# Substitutions in a nanobody against SepF

The target is the cell division protein SepF from Mycoplasmatota.

Target sequence: MFGKKRKETKPKTLLTSFDLMQTKTVLSSDELLDLCDVILGGRALLANFERIPVAEANRMLAFLSGAVYALNGQVHQTGPHTFLFAGEKEYLDGTLKQYIEDVK

Starting nanobody, numbered sequentially along the chain: QVQLVESGGGLVQVGGSLRLSCVVSGSVLIFDPIGWYRQAPGKRREMVADIGPFGLTDYAGSVKGRFTISRDNAKKTSYLQMNNVKPEDTGVYYCRLLGSGDYWGQGTQVTVSS

In silico complex, binder last:
């Protein structure tokens, strides 16, 4: 689903927030802090929670949403169990917004 | 600080319907999951339904298909719609908020009669 997107020529010295986005299929609630570190490190996180129990997913979503809130960021649901997390700075170049529009 | 207040409990006939409400007040983030639990006399408190900040739900097998949990984040309120109630649904129903802390309401009694 999250395939390579390399059709456009990009500046060699600049990567977009979409280029830097990390995609994860979450397999365990033990991954929570690693996922949070992605967000705090200034990368967008696209995470799918379909493989863990809903109750665990909801607790992880609450924690990660708190981290995003602290960064003045946004959380967007992009699929039934898929969510995009990013801080405010990661939304500035417009590439995440375009992605969200493309997958709606 | 944080308070959870359940309402809507009462007497309901077997096969009937009842809607419970849980209003959350205080300084809390709207991201926390909200759960409903129940306790019958002589039994341990058991999970009934749980709902996350974005609407993902989980249900105990004994209520699946009969109960529906929902939430209104703007009102900080969760609802538990109880349909086709059975005698085993009798008990005290508690609302729970588990996030930055672990908070419980005082409970509301539901009694199913024939």
């Amino acid at each position: 689903m999250f395939g390579k997107k390399r059709k456009e020529t990009k500046p060699k010295t600049l990567l977009t927030s979409f280029d830097l986005m990390q995609t994860k299929t979450v397999l365990s609630s033990d991954e929570l802090l690693d996922l949070c570190d992605v967000i705090l490190g200034g990368r967008a996180l696209l995470a799918n929670f379909e493989r863990i129990p809903v109750a665990e997913a909801n607790r992880m979503l609450a924690f990660l949403s708190g981290a995003v809130y602290a960064l003045n960021g946004q959380v967007h649901q992009t699929g039934p169990h898929t969510f995009l997390f990013a801080g405010e700075k990661e939304y500035l170049d417009g590439t995440l917004k375009q992605y969200i529009e493309d997958v709606k | 600080q944080v308070q959870l207040v359940e309402s809507g409990g009462g007497l309901v006939q077997v096969g009937g319907s009842l809607r419970l409400s849980c209003v959350v007040s205080g300084s809390v983030l709207i991201f926390d999951p909200i759960g409903w639990y129940r306790q019958a006399p002589g039994k341990r408190r058991e999970m009934v339904a749980d709902i996350g900040p974005f609407g993902l739900t989980d249900y105990a097998g004994s209520v699946k298909g009969r109960f529906t949990i929902s939430r209104d984040n703007a009102k900080k309120t969760s609802y538990l719609q109880m349909n086709n109630v059975k005698p085993e649904d009798t008990g005290v129903y508690y609302c729970r908020l588990l996030g930055s802390g672990d908070y419980w309401g005082q409970g509301t009694q539901v009694t199913v009669s024939s």

All structures and binding outcomes here are computed predictions, not experimental measurements.

## Candidate 1: F54T

Nanobody F54, in CDR2, rests against L61, V75 and F83 of SepF. Replacing it with threonine is predicted to weaken binding greatly. T54 reaches only F83, and its neighbours rearrange: nanobody P53 settles against SepF L61 and A62, while nanobody L56 trades SepF F83 for V54. Threonine is probably too small and polar to cover this hydrophobic patch.

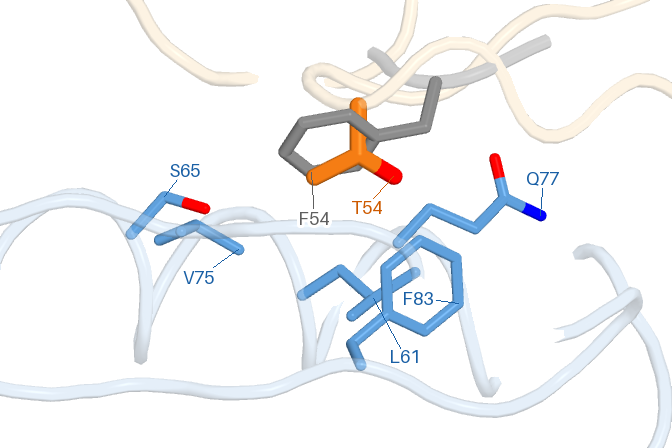
F54T is shown with the old side chain in gray, the new one in orange, and SepF L61, S65, V75, Q77 and F83 in blue. Only one of the repeated predictions is pictured each time, with dashes for its possible hydrogen bonds; some don't hold up in repeat predictions, and the text doesn't count them.

## Candidate 2: I51L+F54Y+L56F

In CDR2, I51 grazes SepF N58, F54 covers the hydrophobic patch, and L56 contacts SepF F83 while its backbone hydrogen-bonds to N58. Predicted binding is sharply reduced relative to the starting design.

Y54 keeps the patch and hydrogen-bonds to SepF S65, F56 adds SepF L61 and H81, and L51 stays marginal. Further contacts form elsewhere, so the contacts do not explain the result. The larger aromatic side chains may introduce strain, but no single substitution can be blamed.

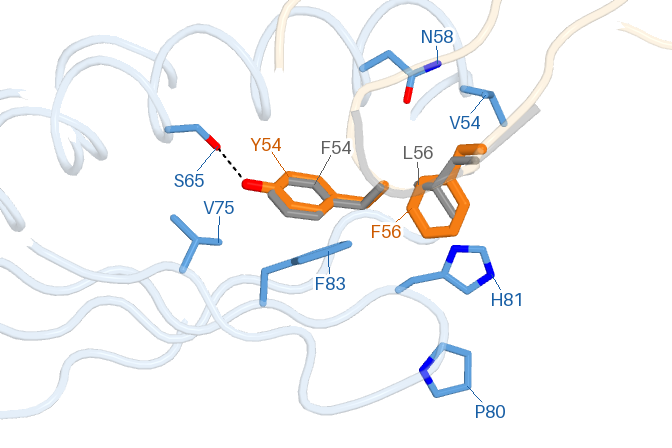
L56F and F54Y appear with SepF V54, N58, S65, V75, P80, H81 and F83.

## Candidate 3: D50L

D50, in CDR2, makes only glancing contact with SepF A55. Leucine here is expected to hurt considerably. The nanobody can no longer be placed reliably on the target. One possible reason is that a hydrophobic side chain suits the polar surroundings of SepF N58 and R59 less well than a carboxylate does.

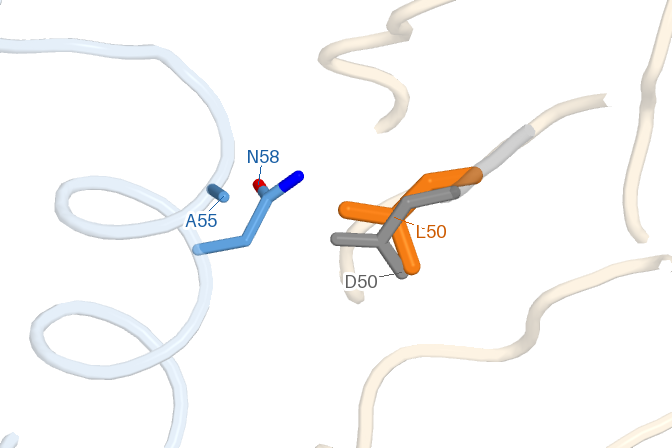
D50L is shown beside SepF A55 and N58.

## Candidate 4: L56V

Nanobody L56 lies against SepF F83 and makes the backbone hydrogen bond to N58. Valine is predicted to be strongly deleterious, and the modelled complex is too uncertain to give new contacts. Valine is shorter and branches closer to the backbone, so it may lose reach or disturb the loop.

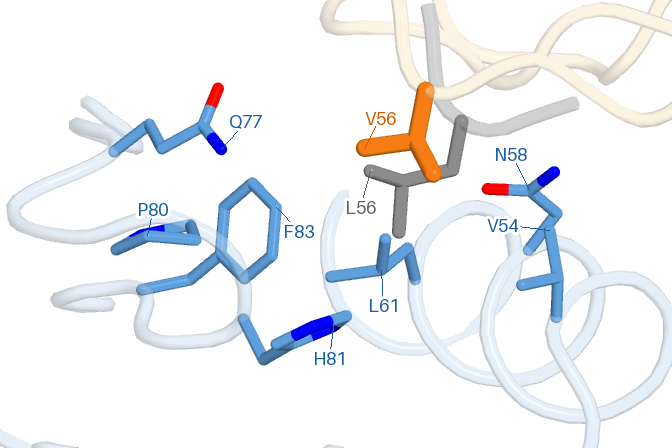
L56V is drawn with SepF V54, N58, L61, Q77, P80, H81 and F83.

## Candidate 5: G52P+F54L+L98Q

G52 in CDR2 and L98 in CDR3 brush SepF N58 and R59, respectively, while F54 occupies the hydrophobic patch. Together the substitutions are predicted to weaken binding severely. No dependable binding geometry emerges. Proline may distort CDR2 and leucine may underfill the patch, but neither effect is separable from L98Q.

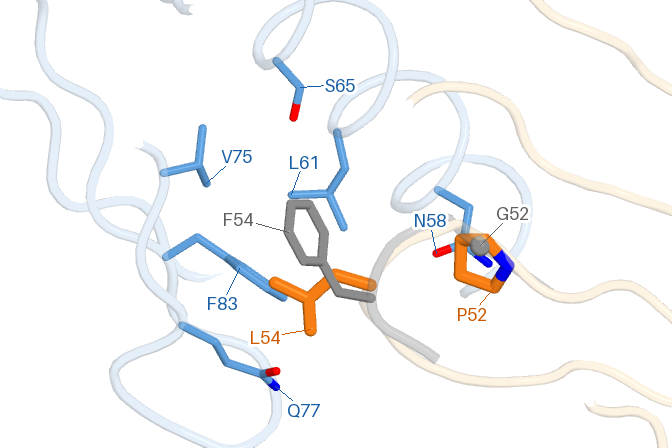
F54L and G52P are overlaid on the earlier design's pose, with SepF N58, L61, S65, V75, Q77 and F83.

## Candidate 6: D50R

Arginine reverses the charge of nanobody D50, which lightly touches SepF A55. Predicted binding is greatly reduced, and the nanobody's placement becomes uncertain. Repulsion from SepF R59 is plausible, although the similar result with leucine suggests that losing the negative charge may be enough.

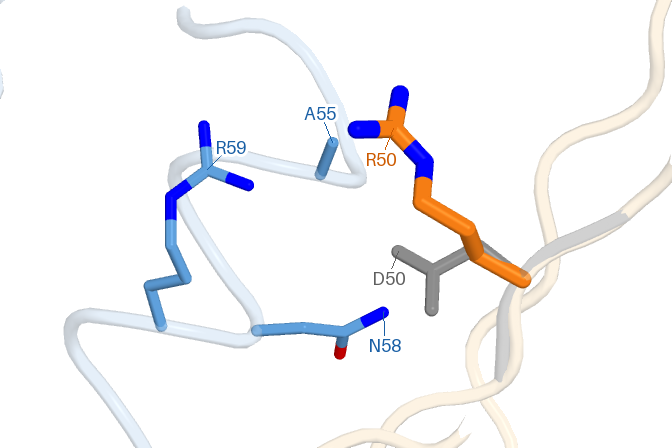
D50R is superimposed on the earlier design's pose near SepF A55, N58 and R59.

## Candidate 7: P33L+F54L+L56I

P33 in CDR1 leans on SepF N58, F54 covers the hydrophobic patch, and L56 engages SepF N58 and F83. The combination is expected to hurt badly. Its contacts cannot be assigned with confidence. All the new residues are hydrophobic, which suggests that shape or loop rigidity matters as well as hydrophobicity.

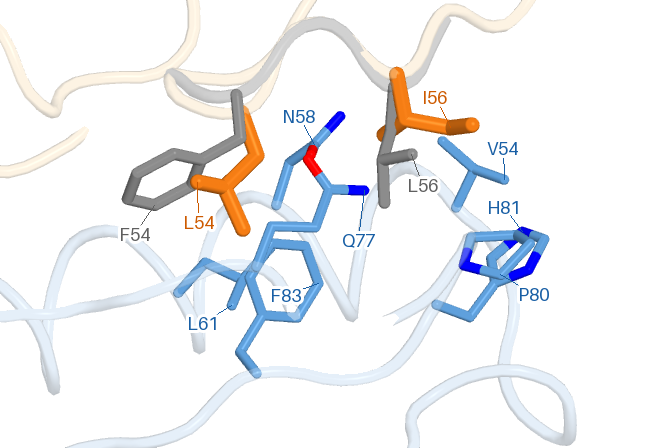
F54L and L56I are laid onto the earlier design's pose, with SepF residues including N58, L61 and F83.

## Candidate 8: I51V

Nanobody I51 has only slight contact with SepF N58. Shortening it to valine is predicted to be roughly neutral, and the starting design remains the running best. V51 grazes N58 in the same way, so the missing carbon probably contributes little to the interface.

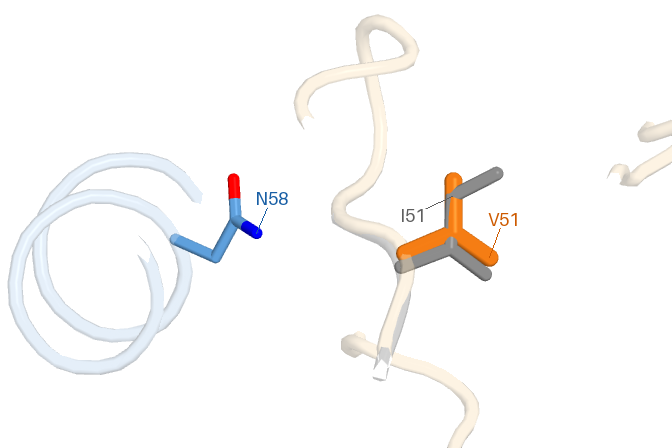
I51V is shown next to SepF N58.

## Candidate 9: P53L+F54L+T57S

Within CDR2, P53 skims SepF N58, L61 and A62, F54 sits on the hydrophobic patch, and T57 just reaches SepF V54. This set is predicted to weaken binding markedly, and it yields no trustworthy pose. The recurrence of F54L is consistent with a need for the phenyl ring, though that substitution is not isolated.

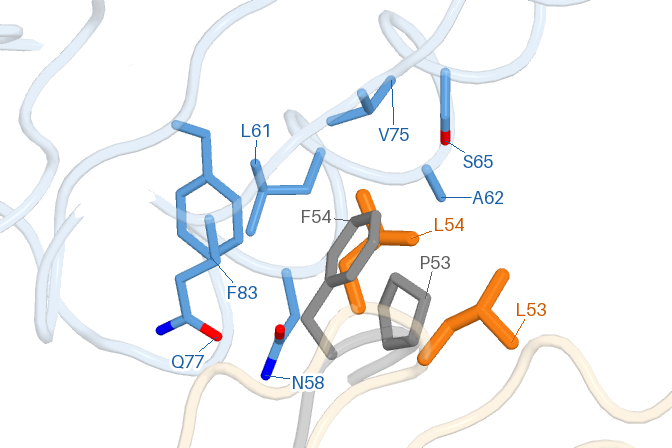
F54L and P53L appear with SepF N58, L61, A62, S65, V75, Q77 and F83.

## Candidate 10: G52H+F54M+T57W

Nanobody G52 and T57 lie at the fringe of SepF N58 and V54, respectively, while F54 meets L61, V75 and F83. The substitutions are predicted to be highly deleterious. With the binding mode unresolved, any explanation is tentative: histidine and tryptophan may crowd the loop, and flexible methionine may replace a flat ring poorly.

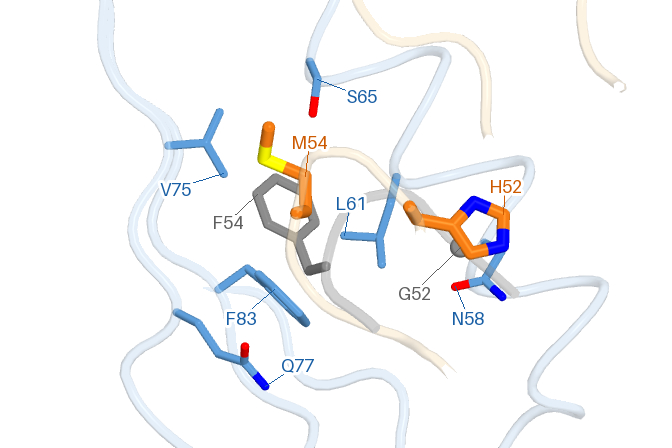
F54M and G52H are drawn with SepF N58, L61, S65, V75, Q77 and F83.

## Candidate 11: I51K+G52L+F54E

Nanobody I51 and G52 both graze SepF N58, and F54 supplies CDR2's main hydrophobic contact. Predicted binding is reduced far below that of the running best. No reliable interface is modelled. Burying glutamate against nonpolar residues would probably be costly, and the other substitutions could also disrupt the loop.

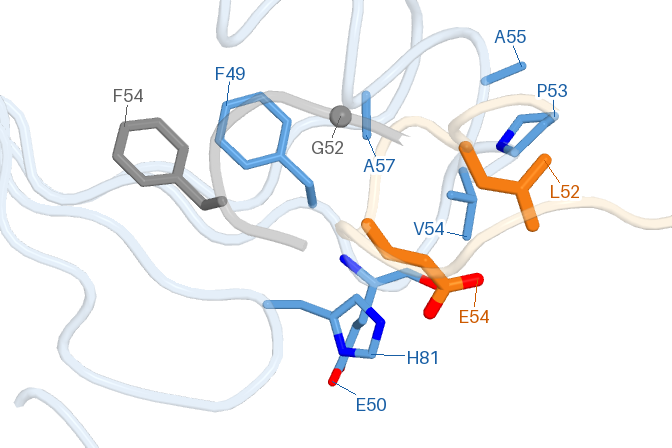
F54E and G52L are overlaid on the earlier design's pose, with SepF's own F49, E50, P53, V54, A55, A57 and H81.

## Candidate 12: F31P+P33V+L56P

F31 in CDR1 lies along a SepF helix at A62, S65, G66 and Y69. Nanobody P33 and L56 both engage SepF N58, and L56 also meets F83. These substitutions are expected to hurt greatly, leaving the nanobody's position unclear. Proline would remove the aromatic ring at position 31 and restrict the backbone at 56, but the individual effects are unknown.

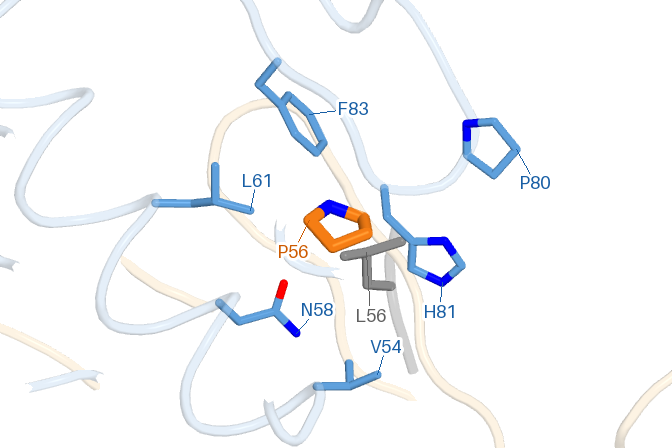
L56P is shown with SepF V54, N58, L61, P80, H81 and F83.

## Candidate 13: D50E

Glutamate lengthens nanobody D50, which only brushes SepF A55, by one methylene group. The substitution is predicted to strengthen binding, and this candidate becomes the running best.

E50 forms a salt bridge with SepF R59. The extra length probably brings the carboxylate within reach of the arginine. This reading also fits leucine, which has no charge to offer, and arginine, which has the opposite one.

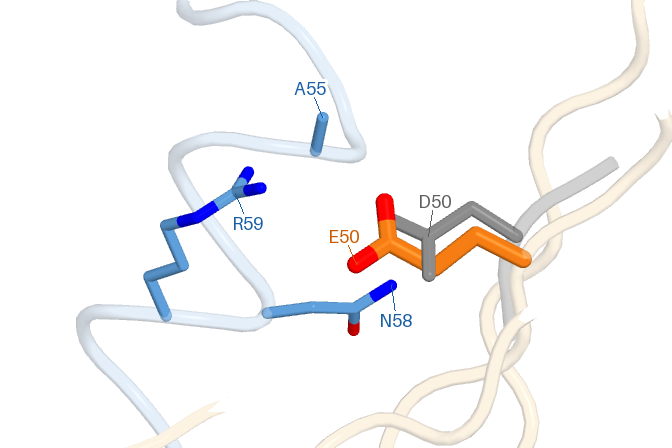
D50E is shown beside SepF A55, N58 and R59.

## Candidate 14: L29V+G52N+L98A

In the running best, which now carries E50, L29 of CDR1 rests on SepF Y69, while G52 and L98 skim SepF N58 and R59. The combination is predicted to be strongly deleterious. No well-defined complex results. Valine may fall short of Y69, or CDR2 may need glycine's flexibility, but the cause remains open.

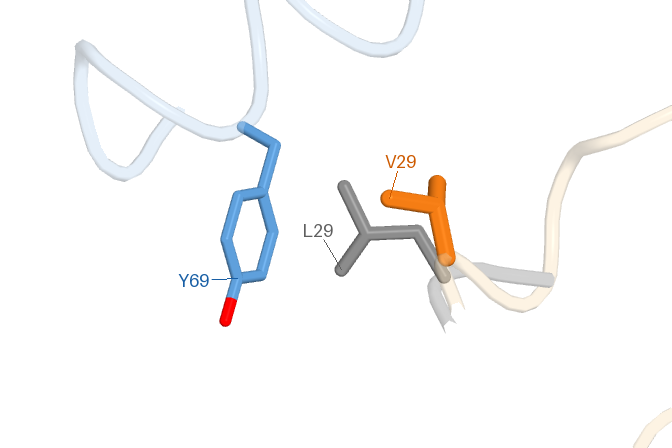
L29V is laid onto the earlier design's pose beside SepF Y69.

## Candidate 15: L29I+F31I+E50D

Nanobody L29 contacts SepF Y69, F31 spans the helix from A62 to Y69, and E50 pairs with SepF R59. Against the running best, predicted binding is greatly reduced.

I29 makes no consistent contact, I31 retains only SepF S65, and D50 merely grazes SepF A55 and N58. Undoing the salt bridge probably explains part of the decline, and the loss of CDR1 contact along the helix may add to it.

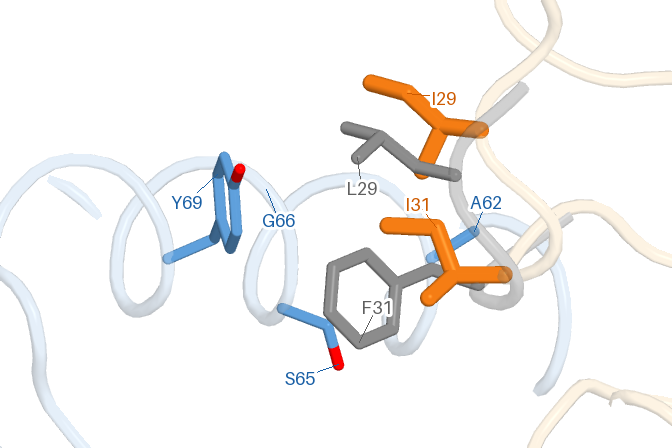
F31I and L29I appear with SepF A62, S65, G66 and Y69.

## Candidate 16: P53I+D58T+L98S

In CDR2, P53 skims SepF N58, L61 and A62, and D58 lies against SepF V54. In CDR3, L98 just reaches SepF R59. Added to the E50 design, these substitutions are expected to help, and all are carried forward.

S98 hydrogen-bonds to R59, and nanobody P33 gains contact with the same arginine. I53 has no persistent target contact, and T58 only brushes V54. A better environment around R59 is a plausible reason, although no substitution can be credited alone.

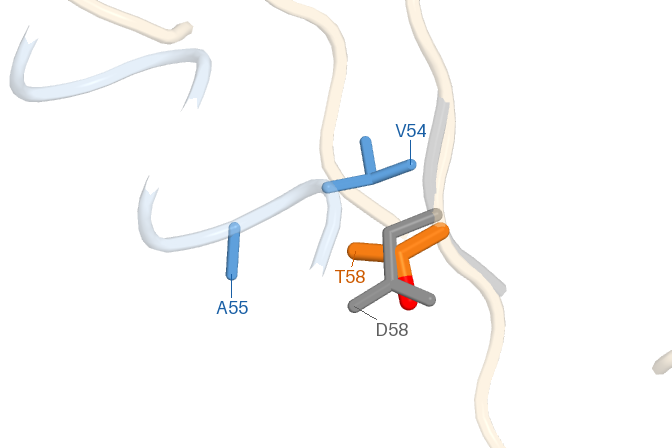
Nanobody D58T is shown with SepF V54 and A55.

## The design carrying D50E+P53I+D58T+L98S

Candidate 16 is the best overall, and its predicted binding is greatly improved over the starting nanobody. Its interface is modelled with confidence.

Final sequence: QVQLVESGGGLVQVGGSLRLSCVVSGSVLIFDPIGWYRQAPGKRREMVAEIGIFGLTTYAGSVKGRFTISRDNAKKTSYLQMNNVKPEDTGVYYCRLSGSGDYWGQGTQVTVSS

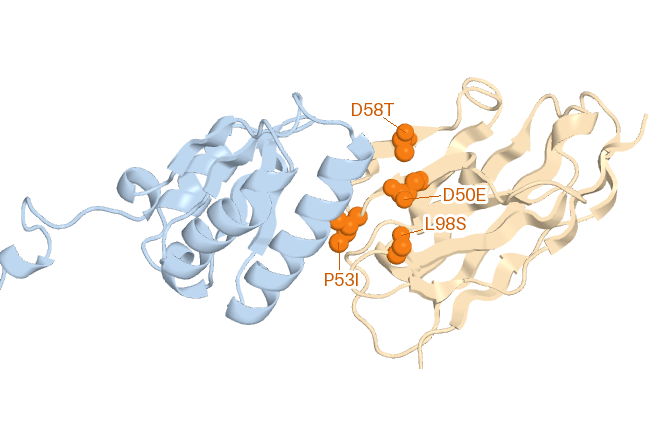
The whole final complex is shown with SepF in pale blue, the nanobody in pale orange, and side chains that differ from the start as orange spheres.

## What the predictions favor against SepF

The predictions favor keeping the hydrophobic contacts of both CDR1 and CDR2. Nanobody F31 lays an aromatic ring along SepF A62, S65, G66 and Y69, with nanobody L29 also reaching Y69, although these CDR1 positions are changed only in combinations. Nanobody F54 covers SepF L61, V75 and F83, where phenylalanine appears preferred. Threonine alone is expected to hurt greatly, as is every combination that replaces F54, even with tyrosine.

Around SepF N58, the favored design retains nanobody P33 and L56. In the final model L56 contributes through its backbone hydrogen bond, yet the valine result suggests that its side chain also matters. At SepF R59, the clearest preference is for an acidic side chain long enough to form a salt bridge, supplied by nanobody E50. A small polar residue at nanobody position 98 may complement it.

The predictions argue against leucine or arginine at nanobody position 50, against shrinking the aromatic side chains and, less certainly, against replacing G52, which changes only alongside other residues. They favor preserving the shape of the hydrophobic interface while matching the charge and hydrogen bonding of SepF R59.